The starting design is a 71-residue minibinder with three helices, set against a leucine-rich repeat domain-containing protein from Bacteroidales.

Target: MKKTLLVIFITLFSCLYLFSQNEVITEEPPSLRPLLVDTTDCCVDCAMEMQFQSIEKALANKENVHCLVLSFSSPKYTAIPKEVAQFQHLTCLDISFNRVAVIPEEILQCQQLYCLDLSGNHYLQDLPKFLKQLPNLKVIRLLDMTLWSSAKKQQLKKDFEGIYLEFE

Starting design: SMTKKEKTIKHINYARRNLNRPKARGAPLEDFINLLGFVLRLKEKNTVDSPEVDRLFKDLIDAIIEAIKKF

Computed backbone of the complex, before any changes:
């Protein structure tokens, strides 16, 4: 009885949620709205079973890793880990508020990577141009890059045409 | 397409999610100090005149300070 009521409630809530989206002008398929959604939050669209918060757990479950959230890690990452190359389904990497100074070319193995969050990595001195080789990369979040001048940010926008660089 | 208010709320929510991650993992004091610094700089640059945004900033800052007090 209790399980039956819970299943009914979840089903009705899901239907009401979908119905509500149908009455809203902004109800678009996820593939048509990724730029709007992803410019608001890099890893928000991941189902919980596809989101991982540690490299160790992600490596134990490589085939299901779509979102890797390593923000505010302890100890701090000084580089994007080369192990990300093993996550062939990775669409979102959040490594914000670490000490990343090096982005390894191994990230190019993540062919489905759509959004990269590098916000608050104050030791990162540049954004390597090889990131433009990622065929699906559309958003790089760069909030709180306090040591980067306005001139540097403008030059990066020109260098990375076709990728949205979110500085603010 | 996105208003300044919506973008500001987006950034507040982003910071709130990051607050939950460090807190859940037993994060060191440094992480909460850094997050507070980010939120205070975000608030300093805010140009949206909205009681809702003001309340969201206050609630977030208070929550970060409460996390810091536990050290």
């Amino acid at each position: 009885m209790k399980k039956t009521l819970l299943v009914i409630f979840i089903t009705l809530f899901s239907c009401l949620y979908l119905f509500s989206q149908n009455e809203v002008i902004t109800e678009e398929p996820p593939s048509l709205r990724p730029l709007l959604v992803d410019t608001t939050d890099c890893c928000v669209d991941c189902a919980m079973e596809m989101q991982f918060q540690s490299i160790e757990k992600a490596l134990a479950n490589k085939e299901n890793v779509h979102c890797l959230v390593l923000s505010f890690s302890s100890p701090k990452y000084t580089a994007i880990p080369k192990e990300v190359a093993q996550f062939q389904h990775l669409t979102c990497l959040d490594i914000s508020f670490n000490r990343v100074a090096v982005i390894p070319e191994e990230i190019l193995q993540c062919q489905q990577l759509y959004c990269l969050d590098l916000s608050g990595n104050h030791y990162l001195q540049d954004l390597p141009k090889f990131l433009k080789q990622l065929p699906n990369l559309k958003v790089i979040r760069l909030l709180d890059m306090t040591l980067w001048s306005s001139a540097k940010k403008q030059q990066l926008k020109k260098d990375f045409e076709g990728i949205y660089l979110e500085f603010e | 397409s996105m208003t300044k208010k919506e973008k500001t709320i987006k950034h507040i929510n982003y910071a709130r999610r990051n607050l939950n991650r460090p807190k859940a993992r037993g994060a060191p004091l440094e992480d909460f100090i850094n997050l507070l610094g980010f939120v205070l700089r975000l608030k300093e640059k805010n140009t949206v005149d909205s009681p809702e945004v003001d309340r969201l900033f206050k609630d977030l800052i208070d929550a970060i300070i409460e996390a810091i007090k536990k050290f």

Helices 1 and 2 face the target. From helix 1, Y14 hydrogen-bonds to target S96 and D117, while K10 and R17 pair with target E166 and D41. From helix 2, L35 and F38 rest on target F72 and F97 respectively, and E30, D31 and R41 form salt bridges. All structures and binding outcomes here come from computer modelling, not measurement.

## Step 1: N46A

The N46A variant's predicted affinity is higher than the starting design's. Neither asparagine nor alanine at this loop position keeps in contact with the target, so the contacts do not explain the gain. The variant becomes the current lead.

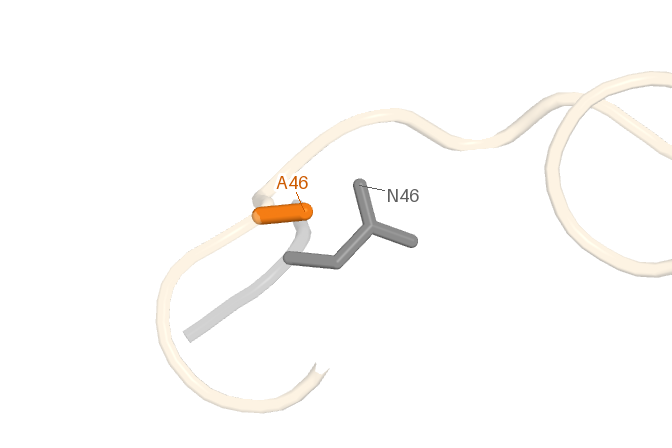
N46A, with no target residue near enough to draw; close-ups show old side chains in gray, new ones in orange and target residues in blue. Here and below, any dashes link polar atoms that lie close in one sampled model; only those that persist from model to model count as bonds in the text.

## Step 2: D59E

Incorporating D59E is expected to leave affinity about the same. This helix 3 position keeps its charge and still has no lasting target contact. Elsewhere, binder Y14 loses its packing on target F97, without evident cost. The lead is unchanged.

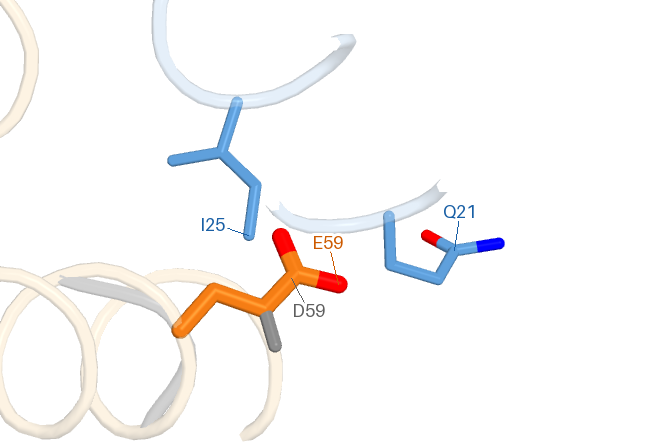
D59E, with target Q21 and I25.

## Step 3: Y14I

Here Y14I sharply lowers predicted binding. The helix 1 tyrosine hydrogen-bonds to target S96 and D117 and lies against F97, R141 and L143. With isoleucine, no reliable pose emerges. A shorter, branched side chain probably cannot cover the same surface, and the lead keeps Y14.

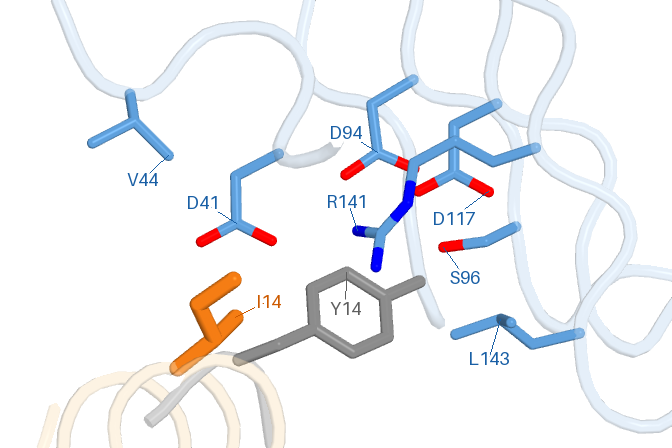
Y14I overlaid on the earlier pose, with target residues including S96, D117, R141 and L143.

## Step 4: F38I

If the binder takes on F38I, the complex is predicted to form far less readily. F38, on helix 2, nestles against target F97, L143 and D144, whereas the variant cannot be placed with confidence. Hydrophobicity alone seems insufficient without the ring's reach and flat shape. F38 stays.

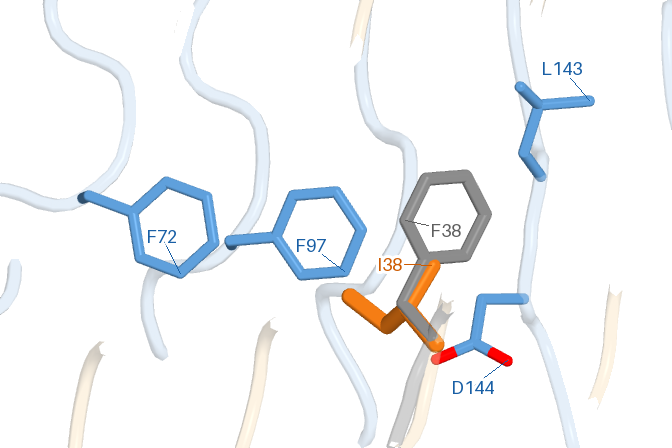
F38I overlaid on the earlier pose, with target F72, F97, L143 and D144.

## Step 5: R41N

With R41N, the modelled complex is much less stable. The helix 2 arginine forms a salt bridge with target D144 and leans on T146. Asparagine, short and neutral, holds neither. The binder shifts, and its H11 leaves target L143 and E168, suggesting that the charge pair helps set the pose. The substitution is dropped.

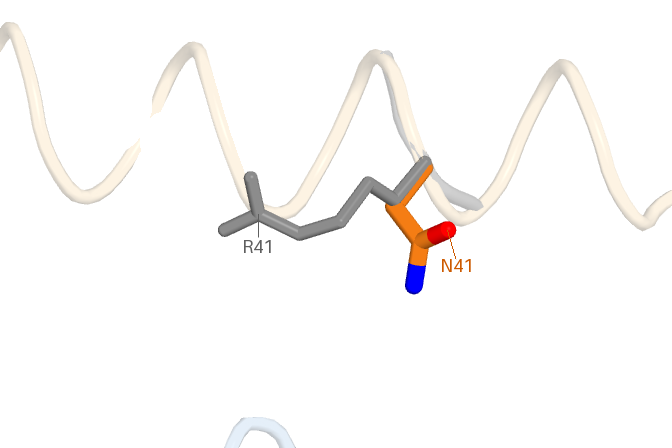
R41N, with no target residue near enough to draw.

## Step 6: D31I

The D31I variant's computed affinity is far below the current lead's. The helix 2 aspartate touches target F72 and pairs with K76, while the variant has no dependable pose. Isoleucine cannot offset the lysine's charge, which may explain the loss. The lead retains D31.

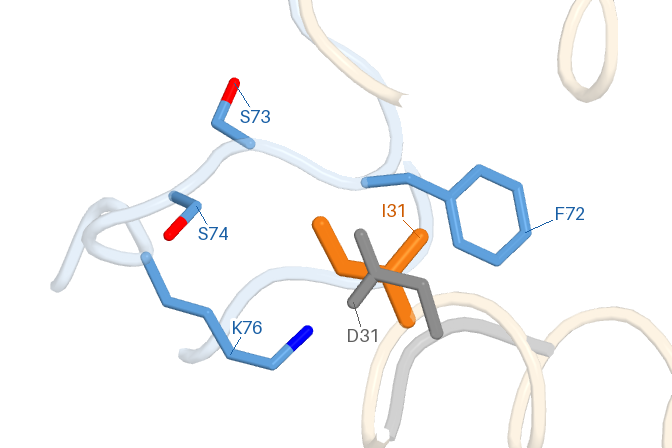
D31I, with target F72, S73, S74 and K76.

## Step 7: Y14F

Incorporating Y14F should, by prediction, barely alter affinity. The hydrogen bonds to target S96 and D117 disappear with the hydroxyl, but in a shifted pose the ring packs against both, along with F97, S119 and L143. Set beside Y14I, this suggests that the ring matters more than its hydroxyl. The lead keeps tyrosine.

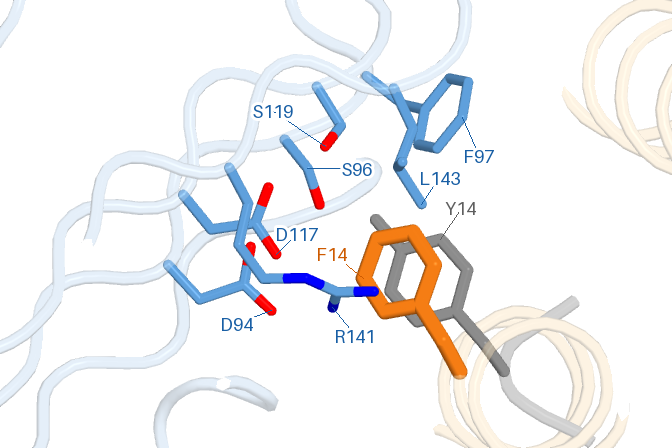
Y14F, with target residues including S96, F97, D117, S119 and L143.

## Step 8: N34E

Here N34E raises predicted binding. The helix 2 asparagine only grazes target F72. The longer glutamate lies against F72 and F97 and forms a salt bridge with R99, so packing, charge or both could contribute. This variant becomes the current lead.

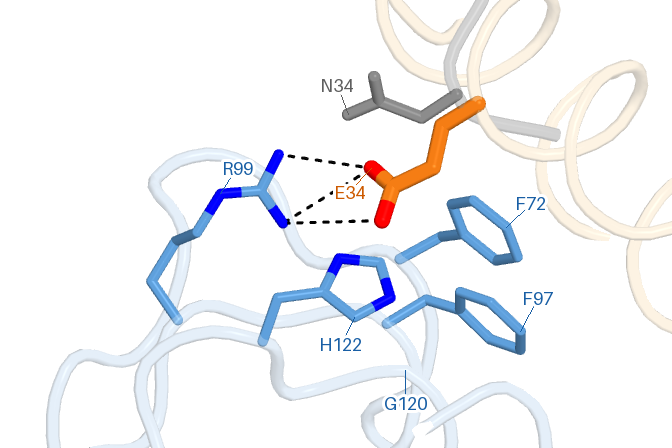
N34E, with target residues including F72, F97 and R99.

## Step 9: N18D

If the binder undergoes N18D, the complex is expected to form less readily. Both side chains at this helix 1 position hydrogen-bond to target S71 and touch F72, but aspartate puts a negative charge near D94. Repulsion plausibly drives the accompanying shift, in which binder Y14 loses target S96 and F97. N18 stays.

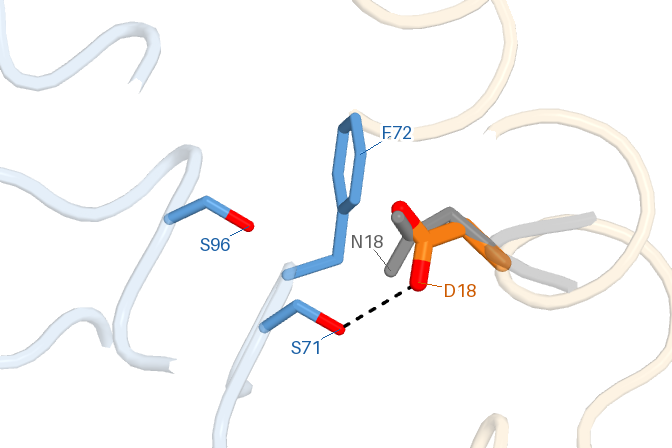
N18D, with target S71, F72 and S96.

## Step 10: L35I and F38K

Assuming the binder acquires L35I and F38K, the predicted complex is far less stable. L35 normally covers target F72, and F38 covers F97, L143 and D144. The variant yields no trustworthy pose. Putting lysine on a largely hydrophobic patch is a plausible cause, but the two substitutions cannot be separated. Neither is kept.

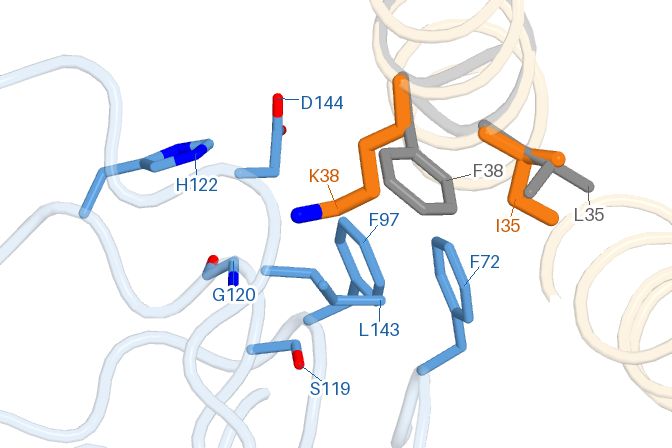
L35I and F38K overlaid on the earlier pose, with target residues including F72, F97, L143 and D144.

## Step 11: R17K and R21H

With R17K and R21H, predicted affinity falls far below the current lead's. On helix 1, R17 pairs with target D41, while R21 pairs with D94, hydrogen-bonds to S71 and touches Q53 and V69. After the pose shifts, K17 merely brushes D94 and H21 holds only Q53. Arginine's reach and broad charged tip may matter at either position or both. The lead keeps both arginines.

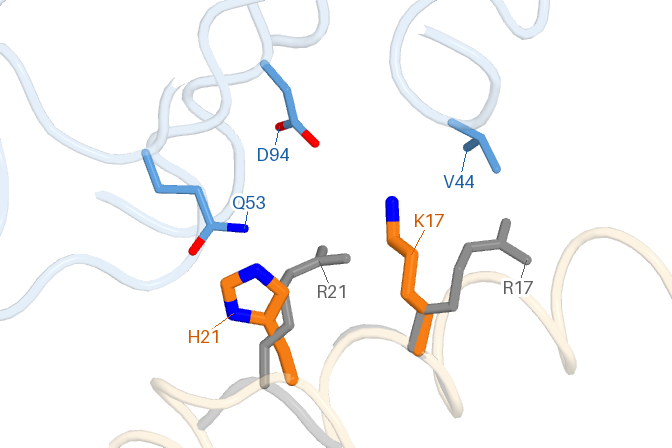
R17K and R21H, with target V44, Q53 and D94.

## Step 12: F38Y and R41G

Incorporating F38Y and R41G is predicted to reduce affinity greatly, leaving no credible pose. Glycine cannot replace the arginine's salt bridge to target D144 and may loosen helix 2, while tyrosine adds a hydroxyl to the ring that sits on target F97 and L143. Since losing R41 alone was already costly, the tyrosine's effect remains unknown. Both are dropped.

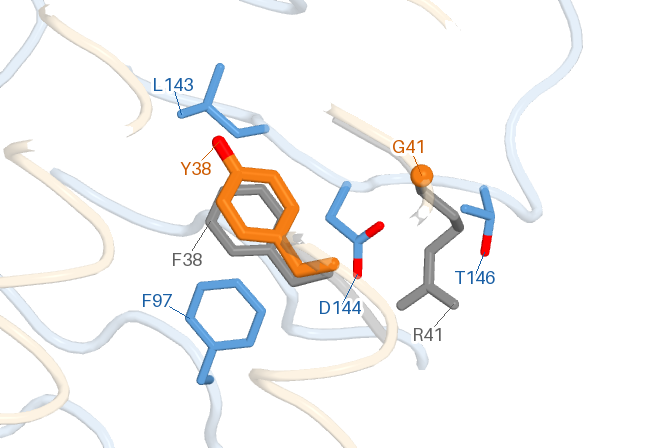
F38Y and R41G, with target F97, L143, D144 and T146.

## Step 13: P22L and D59E

Here P22L and D59E together raise computed binding. Leucine, like proline, rests on target F72, and E59 remains out of contact. Binder R21 gains hydrogen bonds to target Q53 and the backbone of V69 and S71. Replacing proline may let helix 1 settle better. D59E was neutral earlier, which points toward P22L, although that substitution is never tested alone. Both enter the current lead.

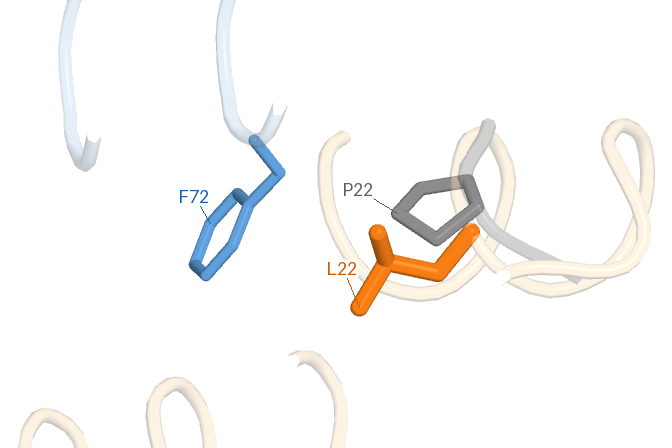
P22L, with target F72.

## Step 14: D49S

If the binder undergoes D49S, the complex is expected to form about as readily. The pose moves, but neither side chain at this loop position holds on to the target, so the charge seems dispensable. The lead is unchanged.

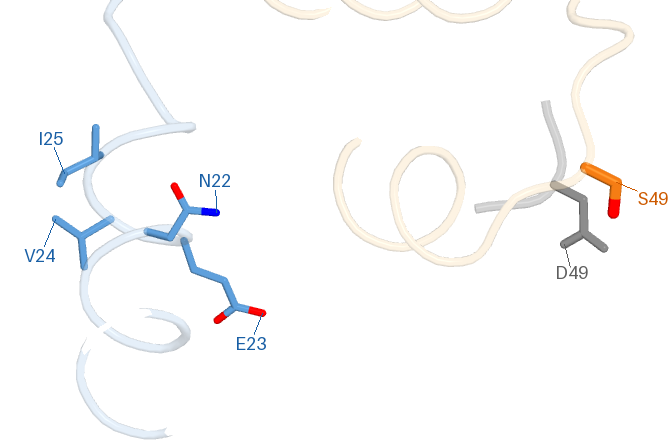
D49S, with target N22, E23, V24 and I25.

## Step 15: V48I

With V48I, the modelled complex is about as stable as before. The slightly larger loop residue still makes no persistent target contact. Binder R21 loses its hydrogen bond to the target V69 backbone, apparently at little cost. V48 stays.

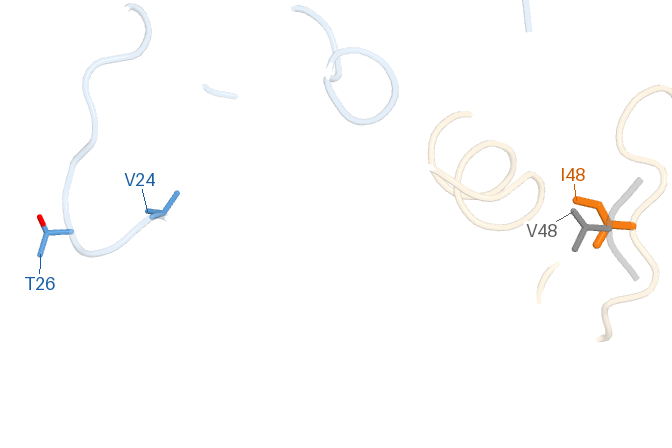
V48I, with target V24 and T26.

## Step 16: Y14T and R17N

The variant with Y14T and R17N has lower predicted affinity than the current lead. In a shifted pose, T14 abandons the tyrosine's site around target S96, F97 and D117 and hydrogen-bonds to the backbone of T40 and D41. N17 only skims those two residues, losing the salt bridge to D41. Either substitution could be responsible, and the new bonds may explain why the loss is milder than with Y14I. Neither is kept.

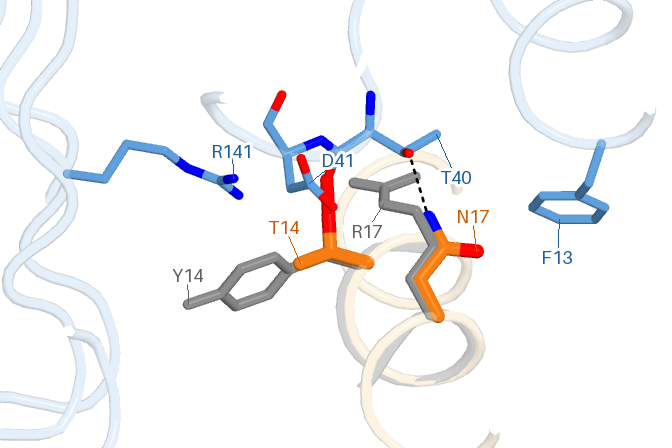
Y14T and R17N, with target F13, T40, D41 and R141.

## Step 17: E34M

Incorporating E34M is predicted to leave affinity roughly level. The pose shifts, and methionine gives up the salt bridge to target R99 but still lies against F72 and F97. A side chain long enough to cover those rings may therefore matter more than charge. The lead keeps E34.

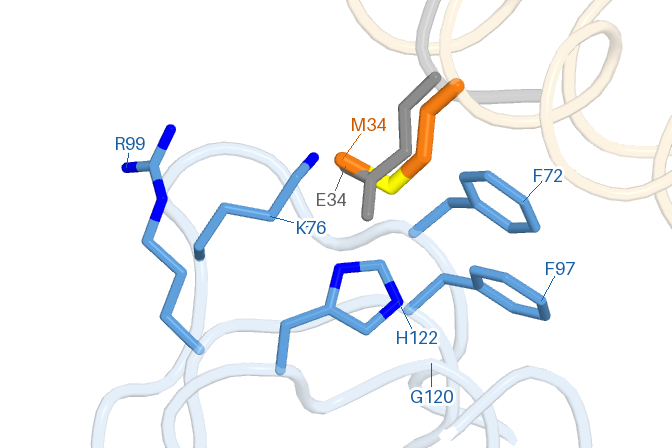
E34M, with target residues including F72, F97 and R99.

## Step 18: L40N

Here L40N keeps computed binding about steady. Although on helix 2, neither residue engages the target consistently. As the pose shifts, binder K10 trades a hydrogen bond to the target D38 backbone for a salt bridge with the same residue. The substitution is not kept.

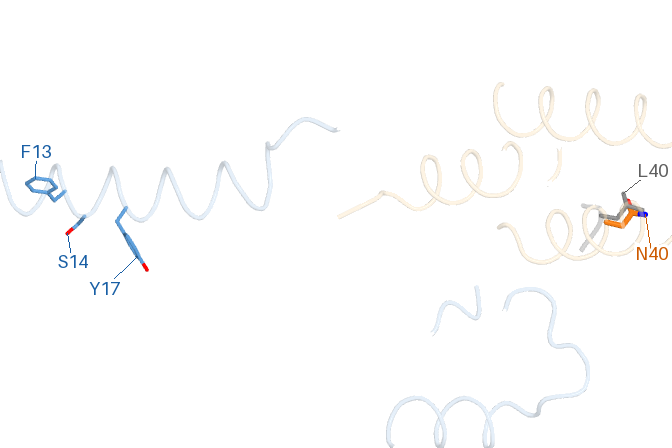
L40N, with target F13, S14 and Y17.

## What the target wants

The best design is the lead from step 13, carrying P22L, N34E, N46A and D59E. Its interface is modelled with confidence, and its predicted binding is far better than the starting design's.

Final design: SMTKKEKTIKHINYARRNLNRLKARGAPLEDFIELLGFVLRLKEKATVDSPEVDRLFKELIDAIIEAIKKF

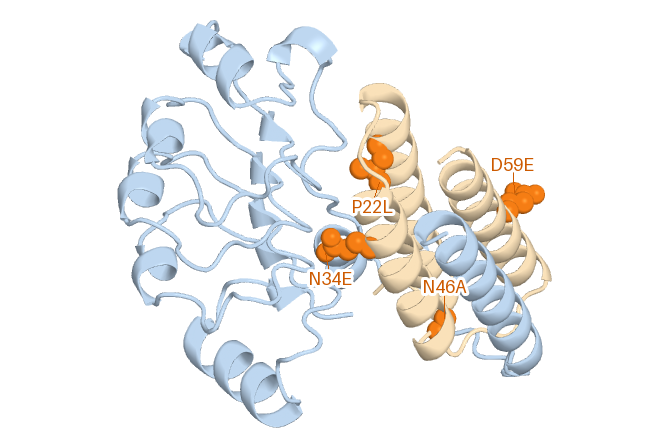
The final complex, with the target pale blue, the binder pale orange and side chains that differ from the start as orange spheres.

The predictions favor aromatic rings against target F97 and L143: tyrosine or phenylalanine at binder position 14, and phenylalanine at 38. They also favor covering target F72, with a long side chain such as glutamate or methionine at 34 and leucines at 22 and 35, though neither leucine is tested alone.

Around this core, the favored binder matches the target's charges, with D31 facing target K76 and R41 facing target D144. It keeps arginines at 17 and 21, judged only in combined substitutions, and a neutral N18 near target D94.

The changes to avoid, by prediction, are replacing either ring with a smaller branched side chain, removing the charge at 31 or 41, and placing an acid at 18. Binder positions 40, 48, 49 and 59 make no lasting target contact and tolerate the substitutions tried.